# Designing a nanobody against a RelE/ParE toxin

The target is a type II toxin-antitoxin system RelE/ParE family toxin from Burkholderiales.

Target sequence: MQIRFRPQARQEVLDAADWYRQRMPGLDREFLLAVDAAVKAAAARPLTFPVIEESMRRVLVKRFPYSIVFDVLGQDLIVLAVFHRRRQPISWRLRK

Starting nanobody, numbered sequentially along the chain: QVQLQESGGGLVQAGGSLRLSCTASGRTFSDYTMGWFRQAPGKDREFVAAIFAVTGITDNAGSVKGRFTISRDNAKNTVYLQMNSLKPEDTAVYYCAAAELNSAPDRSDFDYWGQGTQVTVSS

The predicted pose of the binder on its target:
């Protein structure tokens, strides 16, 4: 299964990583490894993750208060959003 | 179970450039997050740069930001470090490293390491 990020989701990862880097150098790397692990787990067994809206599902980022919203389209896993639990975007459906 | 071999080190004048390569043997290179670390004599090994397997995001230590660029070619099982505007303080042994993504981030860092390549920057 190929993993693809929508531009907005990729920017959300970059922004979060930058915030962690400013707080503590090295924490951004831990965050990015955790994001990679979460997305890879979703790509390996996508149907084991709960549906949150239509066909879209959520995986949690370990150790960090972030959620990842994804959908499966054919053989692609599409990452639609990566957001802090207190900052949920309304419009990820438009990113499909 | 991946073996890493660095190349491209050497002696260069301050302000010059070098490109390091790291070739991986073994399975599924595209699944590994790749990184470069360095160790100067008498100092701890320090992070230089990483390229993350899933996101493709690159990350650089502050000390090399804007001067070093990590990239990868999955078809050649190779990761690169382009080093520009080199300074004497960049003198170190540079190590290629690989991280397996199936490990928990809090229990695993980089799992596999190369033997290192010497970079010496003269003033």

All structures and outcomes here are computed predictions, with no experimental measurement behind them.

## Variant 1

Problem: What follows from swapping F to L at position 52, in the binder's CDR2?

Solution: The variant is expected to be a much weaker binder. F52 lies against target R29, L32 and L33, whereas leucine leaves R29 and meets D36. Binder D31 also loses its salt bridge to target K40, and binder T33 and A53 their hydrogen bonds to target D36. Being hydrophobic is apparently not enough here. The starting design remains the incumbent.

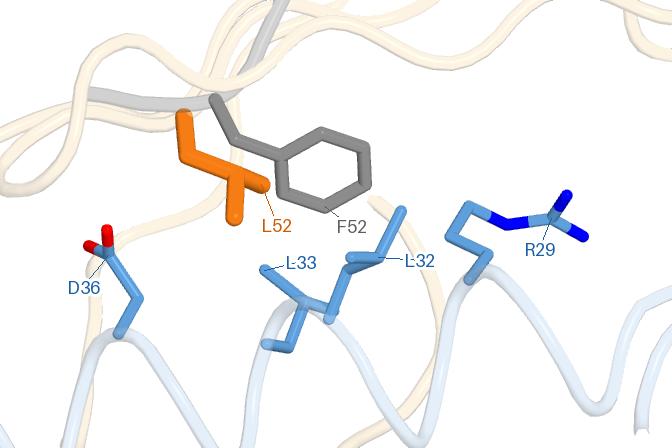
F to L at position 52 beside target R29, L32, L33 and D36, with the old side chain gray, the new one orange and target residues blue. Each close-up shows one of several predicted models, with close polar atoms joined by dashes; only those that persist from model to model count as bonds in the text.

## Variant 2

Problem: How does the binder fare with D to L at position 31, in CDR1, and V to D at position 54, in CDR2?

Solution: It is far less likely to bind, by the model, and has no reliable placement. Leucine cannot keep D31's salt bridge to target K40. V54 nestles against target I3, D36 and V39, where aspartate would put negative charge near hydrophobic groups and another acid. Either swap could be responsible, and neither is kept.

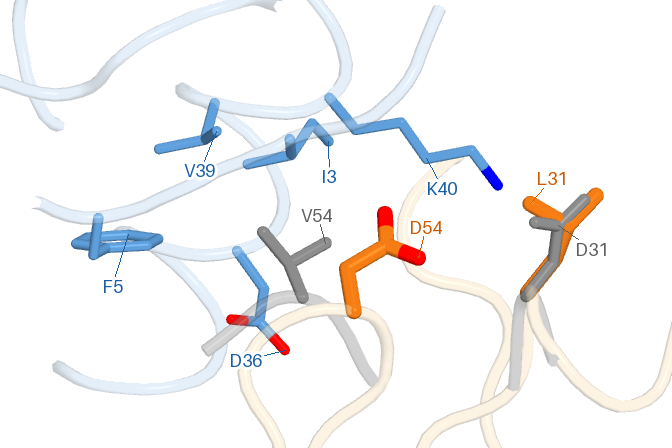
D to L at position 31 and V to D at position 54, overlaid on the earlier pose near target I3, D36, V39 and K40.

## Variant 3

Problem: What if the binder's side chain goes altogether, with F to G at position 52?

Solution: The swap is expected to hurt, so the incumbent stays. Glycine gives up the ring's contacts with target R29, L32 and L33 and only grazes D36. Binder I57 also parts from target L14. The contacts do not explain why this costs less than leucine.

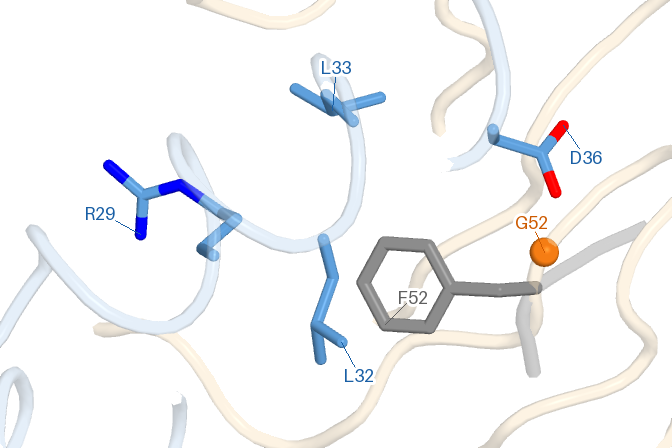
F to G at position 52, with target R29, L32, L33 and D36.

## Variant 4

Problem: What comes of S to P at position 103 with D to G at position 106, both in CDR3?

Solution: The pair is predicted to be tolerated, with about the same result as the incumbent, which stays. Binder S103 only brushes target A37, and binder D106 target R63. Neither replacement makes a lasting contact, so there was probably little to lose.

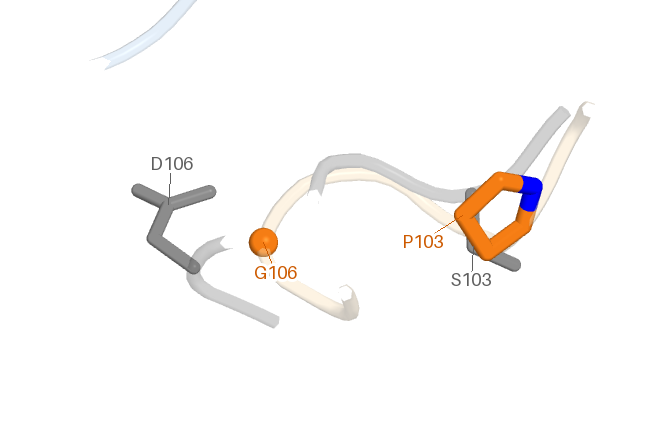
S to P at position 103 and D to G at position 106, with the old binder overlaid on the new pose and no target residue close enough to show.

## Variant 5

Problem: Does it matter if CDR3 takes L to V at position 101?

Solution: This variant is expected to be a stronger binder and becomes the incumbent. Leucine rests on target D36, while valine rests on K40. Binder V54 also reaches K40 and binder T55 gains a hydrogen bond to D36, although binder D31 loses its salt bridge and binder T33 its hold on target L33 and D36. The shorter side chain may let the loops settle better against the helix.

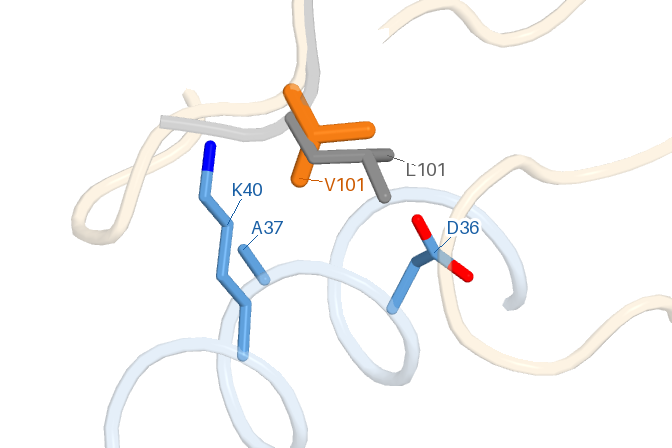
L to V at position 101, with target D36, A37 and K40.

## Variant 6

Problem: What is the effect of A to D at position 53, in CDR2?

Solution: It is predicted to be severely damaging and is dropped. Yet where alanine only skims target D36, aspartate makes a backbone hydrogen bond to it and a salt bridge to K40. Meanwhile, binder T55 loses packing and a hydrogen bond at D36, and binder P105 leaves target A34. Placing an acid beside D36 may cost more than the salt bridge returns.

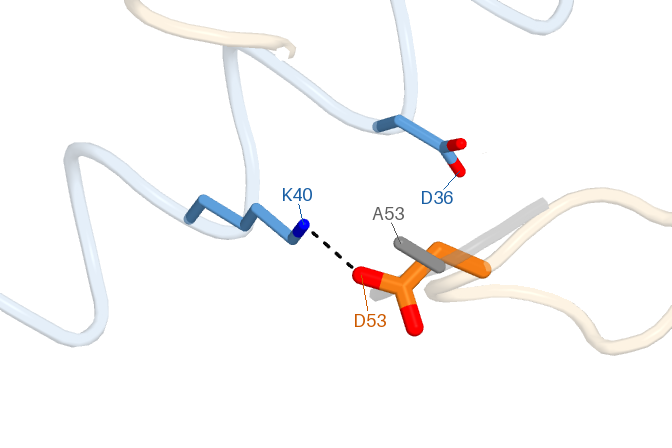
A to D at position 53, with target D36 and K40.

## Variant 7

Problem: How does F to L at position 52 fare alongside R to M at position 107, in CDR3?

Solution: By the model, binding becomes much less likely, and no dependable pose emerges. In the incumbent, which stays, F52 covers target L32, L33 and D36, while R107 hardly reaches target E30 and R63. Leucine alone was costly earlier, making it the likelier cause, but methionine's share is unknown.

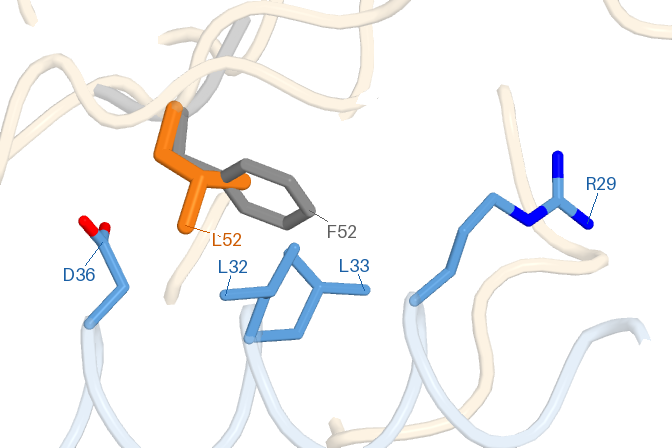
F to L at position 52, with target R29, L32, L33 and D36.

## Variant 8

Problem: What about a larger ring in CDR2, F to W at position 52?

Solution: The swap is expected to hurt badly and is discarded. F52's fit against target L32, L33 and D36 gives way to a complex the model cannot place with confidence. Tryptophan may be too bulky for this spot.

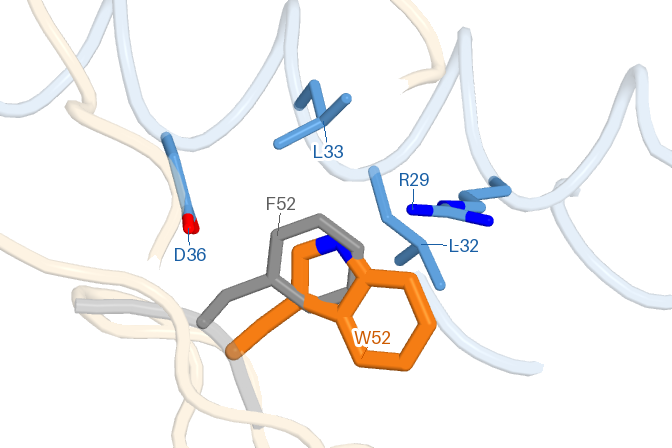
F to W at position 52, with target R29, L32, L33 and D36.

## Variant 9

Problem: What happens with P to A at position 105, in CDR3?

Solution: The swap is predicted to be advantageous and joins V101 in the new incumbent. Proline sits on target A34 and A37, whereas alanine merely brushes K62 in a target loop. Binder T33 regains target L33, and both T33 and binder A53 recover hydrogen bonds to target D36, though some packing on D36 and K40 goes. Releasing proline's backbone constraint may let the other loops seat better.

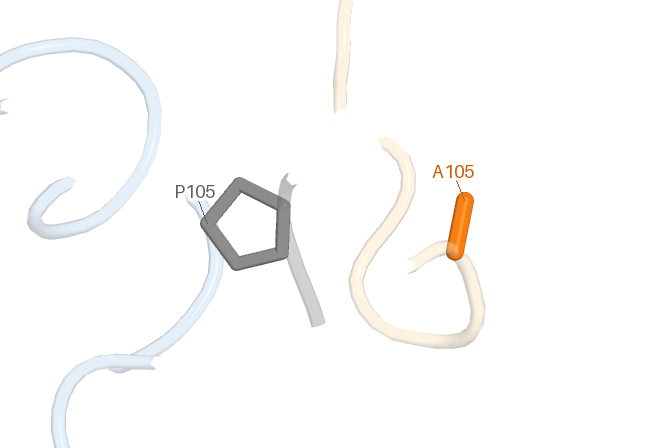
P to A at position 105, with the old binder overlaid on the new pose and no target residue close enough to show.

## Variant 10

Problem: How does a more polar CDR3 do, with V to S at position 101 and S to R at position 103?

Solution: A much weaker binder is expected, so the incumbent holds. V101 now lies across target D36, A37 and K40, and serine trades that for a hydrogen bond to K40. Arginine loses S103's contact with target A41 and finds no stable partner. Lost packing is a plausible cause, though the swaps cannot be separated.

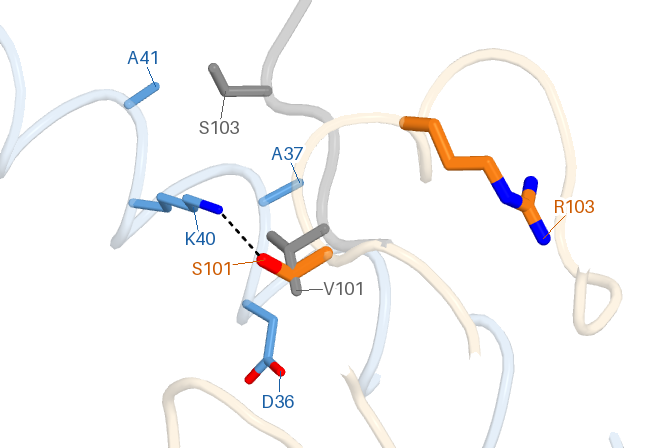
V to S at position 101 and S to R at position 103, with target D36, A37, K40 and A41.

## Variant 11

Problem: With A105 in place, what does F to W at position 52 do?

Solution: It is again predicted to be highly damaging and is set aside. Tryptophan keeps F52's contacts with target R29, L32 and L33 and adds D36. However, binder V54 leaves target I3, binder T33 leaves target L33, and binder T55 loses its backbone hydrogen bond to target R10. The larger ring seems to displace its neighbours.

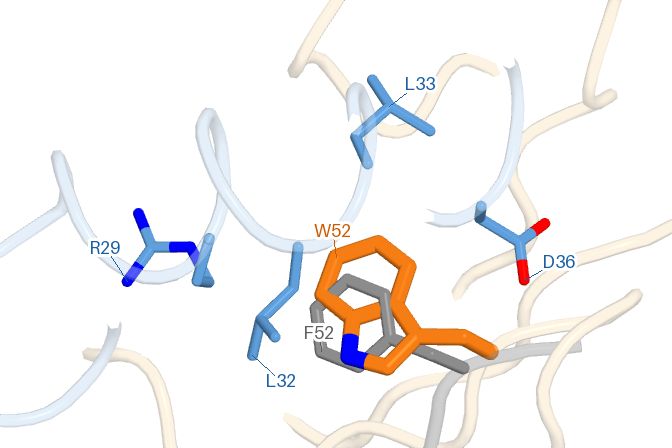
F to W at position 52 in the A105 background, with target R29, L32, L33 and D36.

## Variant 12

Problem: What results from F to I at position 52 together with V to P at position 54?

Solution: The variant is far less likely to bind, by the model, which finds no convincing pose. Isoleucine removes the ring lying on target R29, L32 and L33. Proline lacks the amide hydrogen that V54 probably uses in its backbone bond to target D36. Either might suffice, and the incumbent stands.

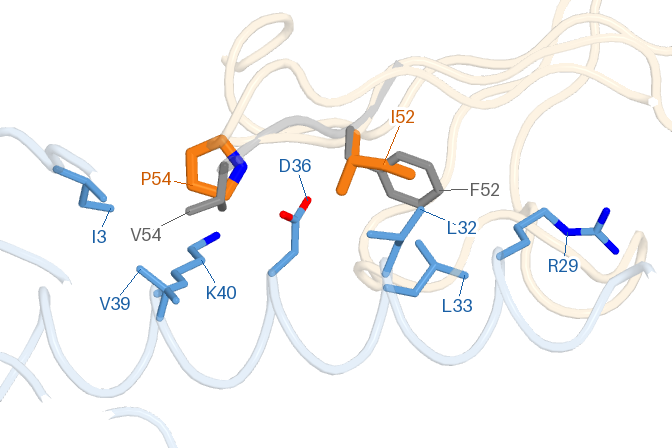
F to I at position 52 and V to P at position 54, overlaid on the earlier pose near target I3, L32, L33, D36 and V39.

## Variant 13

Problem: How does an acid in CDR3 fare, with V to E at position 101?

Solution: This is expected to hurt greatly, and valine stays. Its packing on target D36, A37 and K40 shrinks to a faint touch on K40, with no salt bridge. Binder T55 also loses its backbone hydrogen bond to D36. Taken with the leucine and serine variants, this suggests a site suited to a compact nonpolar side chain.

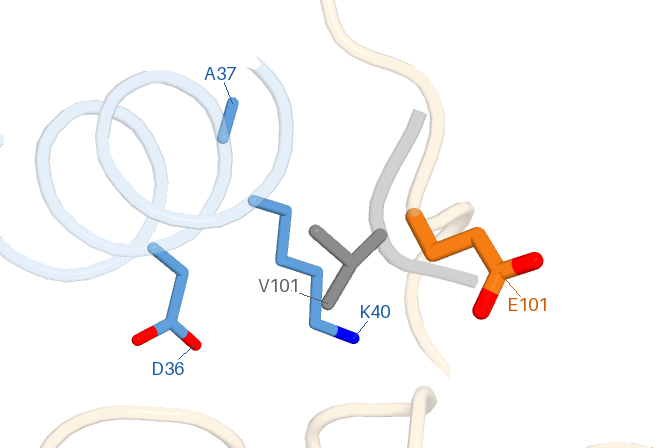
V to E at position 101, with target D36, A37 and K40.

## Variant 14

Problem: What follows from T to N at position 55, in CDR2?

Solution: The variant is expected to be a far weaker binder and is not kept. Like threonine, asparagine lies on target F5 and makes backbone hydrogen bonds to R10 and D36, and it adds another bond to D36. These contacts do not account for the drop.

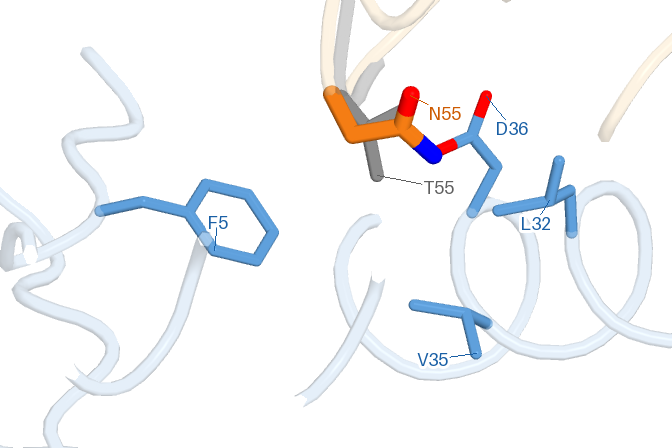
T to N at position 55, with target F5, L32, V35 and D36.

## Variant 15

Problem: What if CDR2 takes A to Y at position 53 and I to K at position 57?

Solution: The pair is predicted to be very damaging, leaving no trustworthy pose, and is dropped. Tyrosine adds bulk where A53's backbone bonds to target D36. Lysine brings charge to where I57 meets the hydrophobic V13, L14 and L32 of the target. Both are plausible causes.

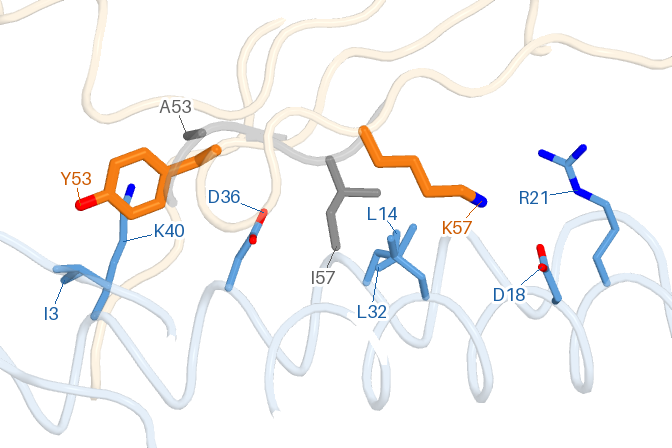
A to Y at position 53 and I to K at position 57, with target L14, L32, D36 and K40.

## Variant 16

Problem: How does the binder do with A to P at position 53 and A to I at position 99, in CDR3?

Solution: The pair is expected to help, and both swaps enter the incumbent. Proline gives up A53's backbone hydrogen bond and only grazes target D36, while isoleucine, like A99, scarcely meets target L33. Binder N102 gains target K40 and binder A104 gains L33, as binder T33 loses its bond to D36. The benefit may come from loop shape, but neither swap can be credited alone.

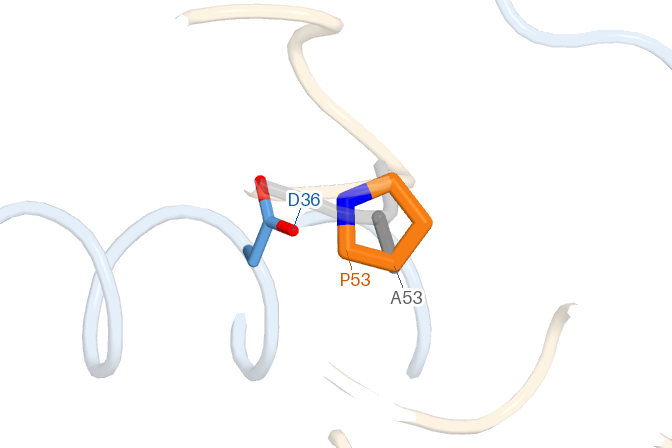
A to P at position 53, with target D36.

## Variant 17

Problem: What does F to P at position 52 do beside the binder's new P53?

Solution: Binding is much less likely, by the model, and phenylalanine stays. Proline touches target L33 and D36 but abandons R29 and L32. Binder T55 loses its backbone bond to target R10, and binder I57 leaves target L14. Once more, the ring appears to hold CDR2 in position.

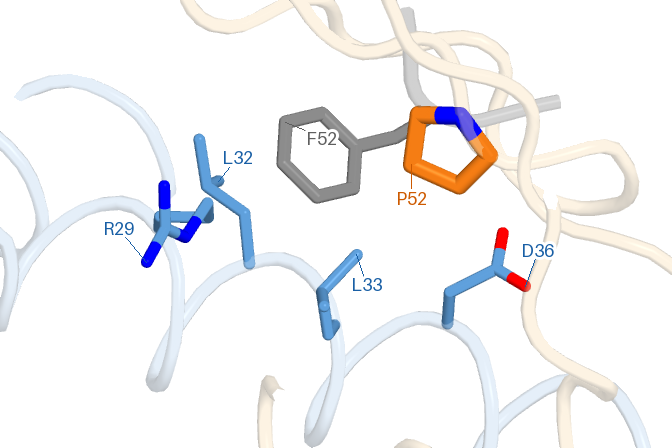
F to P at position 52, with target R29, L32, L33 and D36.

## What this target wants

The best design combines A to P at position 53, A to I at position 99, L to V at position 101 and P to A at position 105. Its interface is modelled with confidence, and it is expected to be a much stronger binder than the start.

Final sequence: QVQLQESGGGLVQAGGSLRLSCTASGRTFSDYTMGWFRQAPGKDREFVAAIFPVTGITDNAGSVKGRFTISRDNAKNTVYLQMNSLKPEDTAVYYCAAIEVNSAADRSDFDYWGQGTQVTVSS

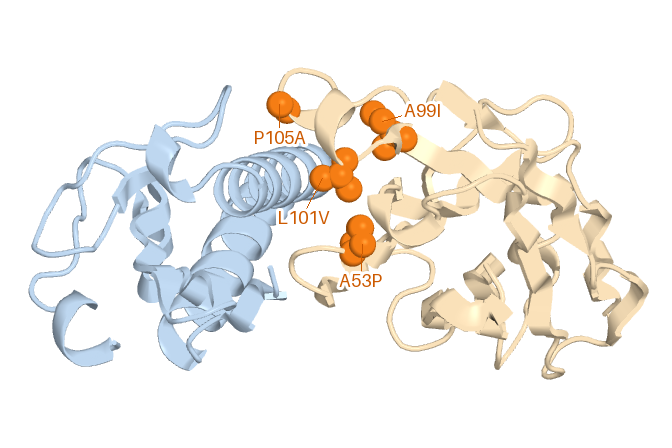
The final complex, with the target pale blue, the binder pale orange and side chains that differ from the start as orange spheres.

The predictions favor a binder whose CDR2 fits closely against the target helix running through R29 to K40. They favor phenylalanine at binder position 52, on target R29, L32 and L33, over every smaller or larger replacement tried. Threonine is preferred to asparagine at binder position 55, lying on target F5 and hydrogen bonding to R10 and D36. Binder V54, on target I3, D36 and V39, and binder I57, on target V13, L14 and L32, appear to need hydrophobic side chains, though each was changed only in paired swaps. The same caution applies to binder D31 and its salt bridge to target K40.

In CDR3, the predictions favor compact, nonpolar valine at position 101, against target D36 and K40, and alanine over proline at position 105. Binder P53 and I99 are favored as a pair. They disfavor acids at binder positions 53 and 101, close to target D36, even with K40 nearby. An added salt bridge or hydrogen bond is no guarantee of better predicted binding here, where the fit of the loops seems to matter more.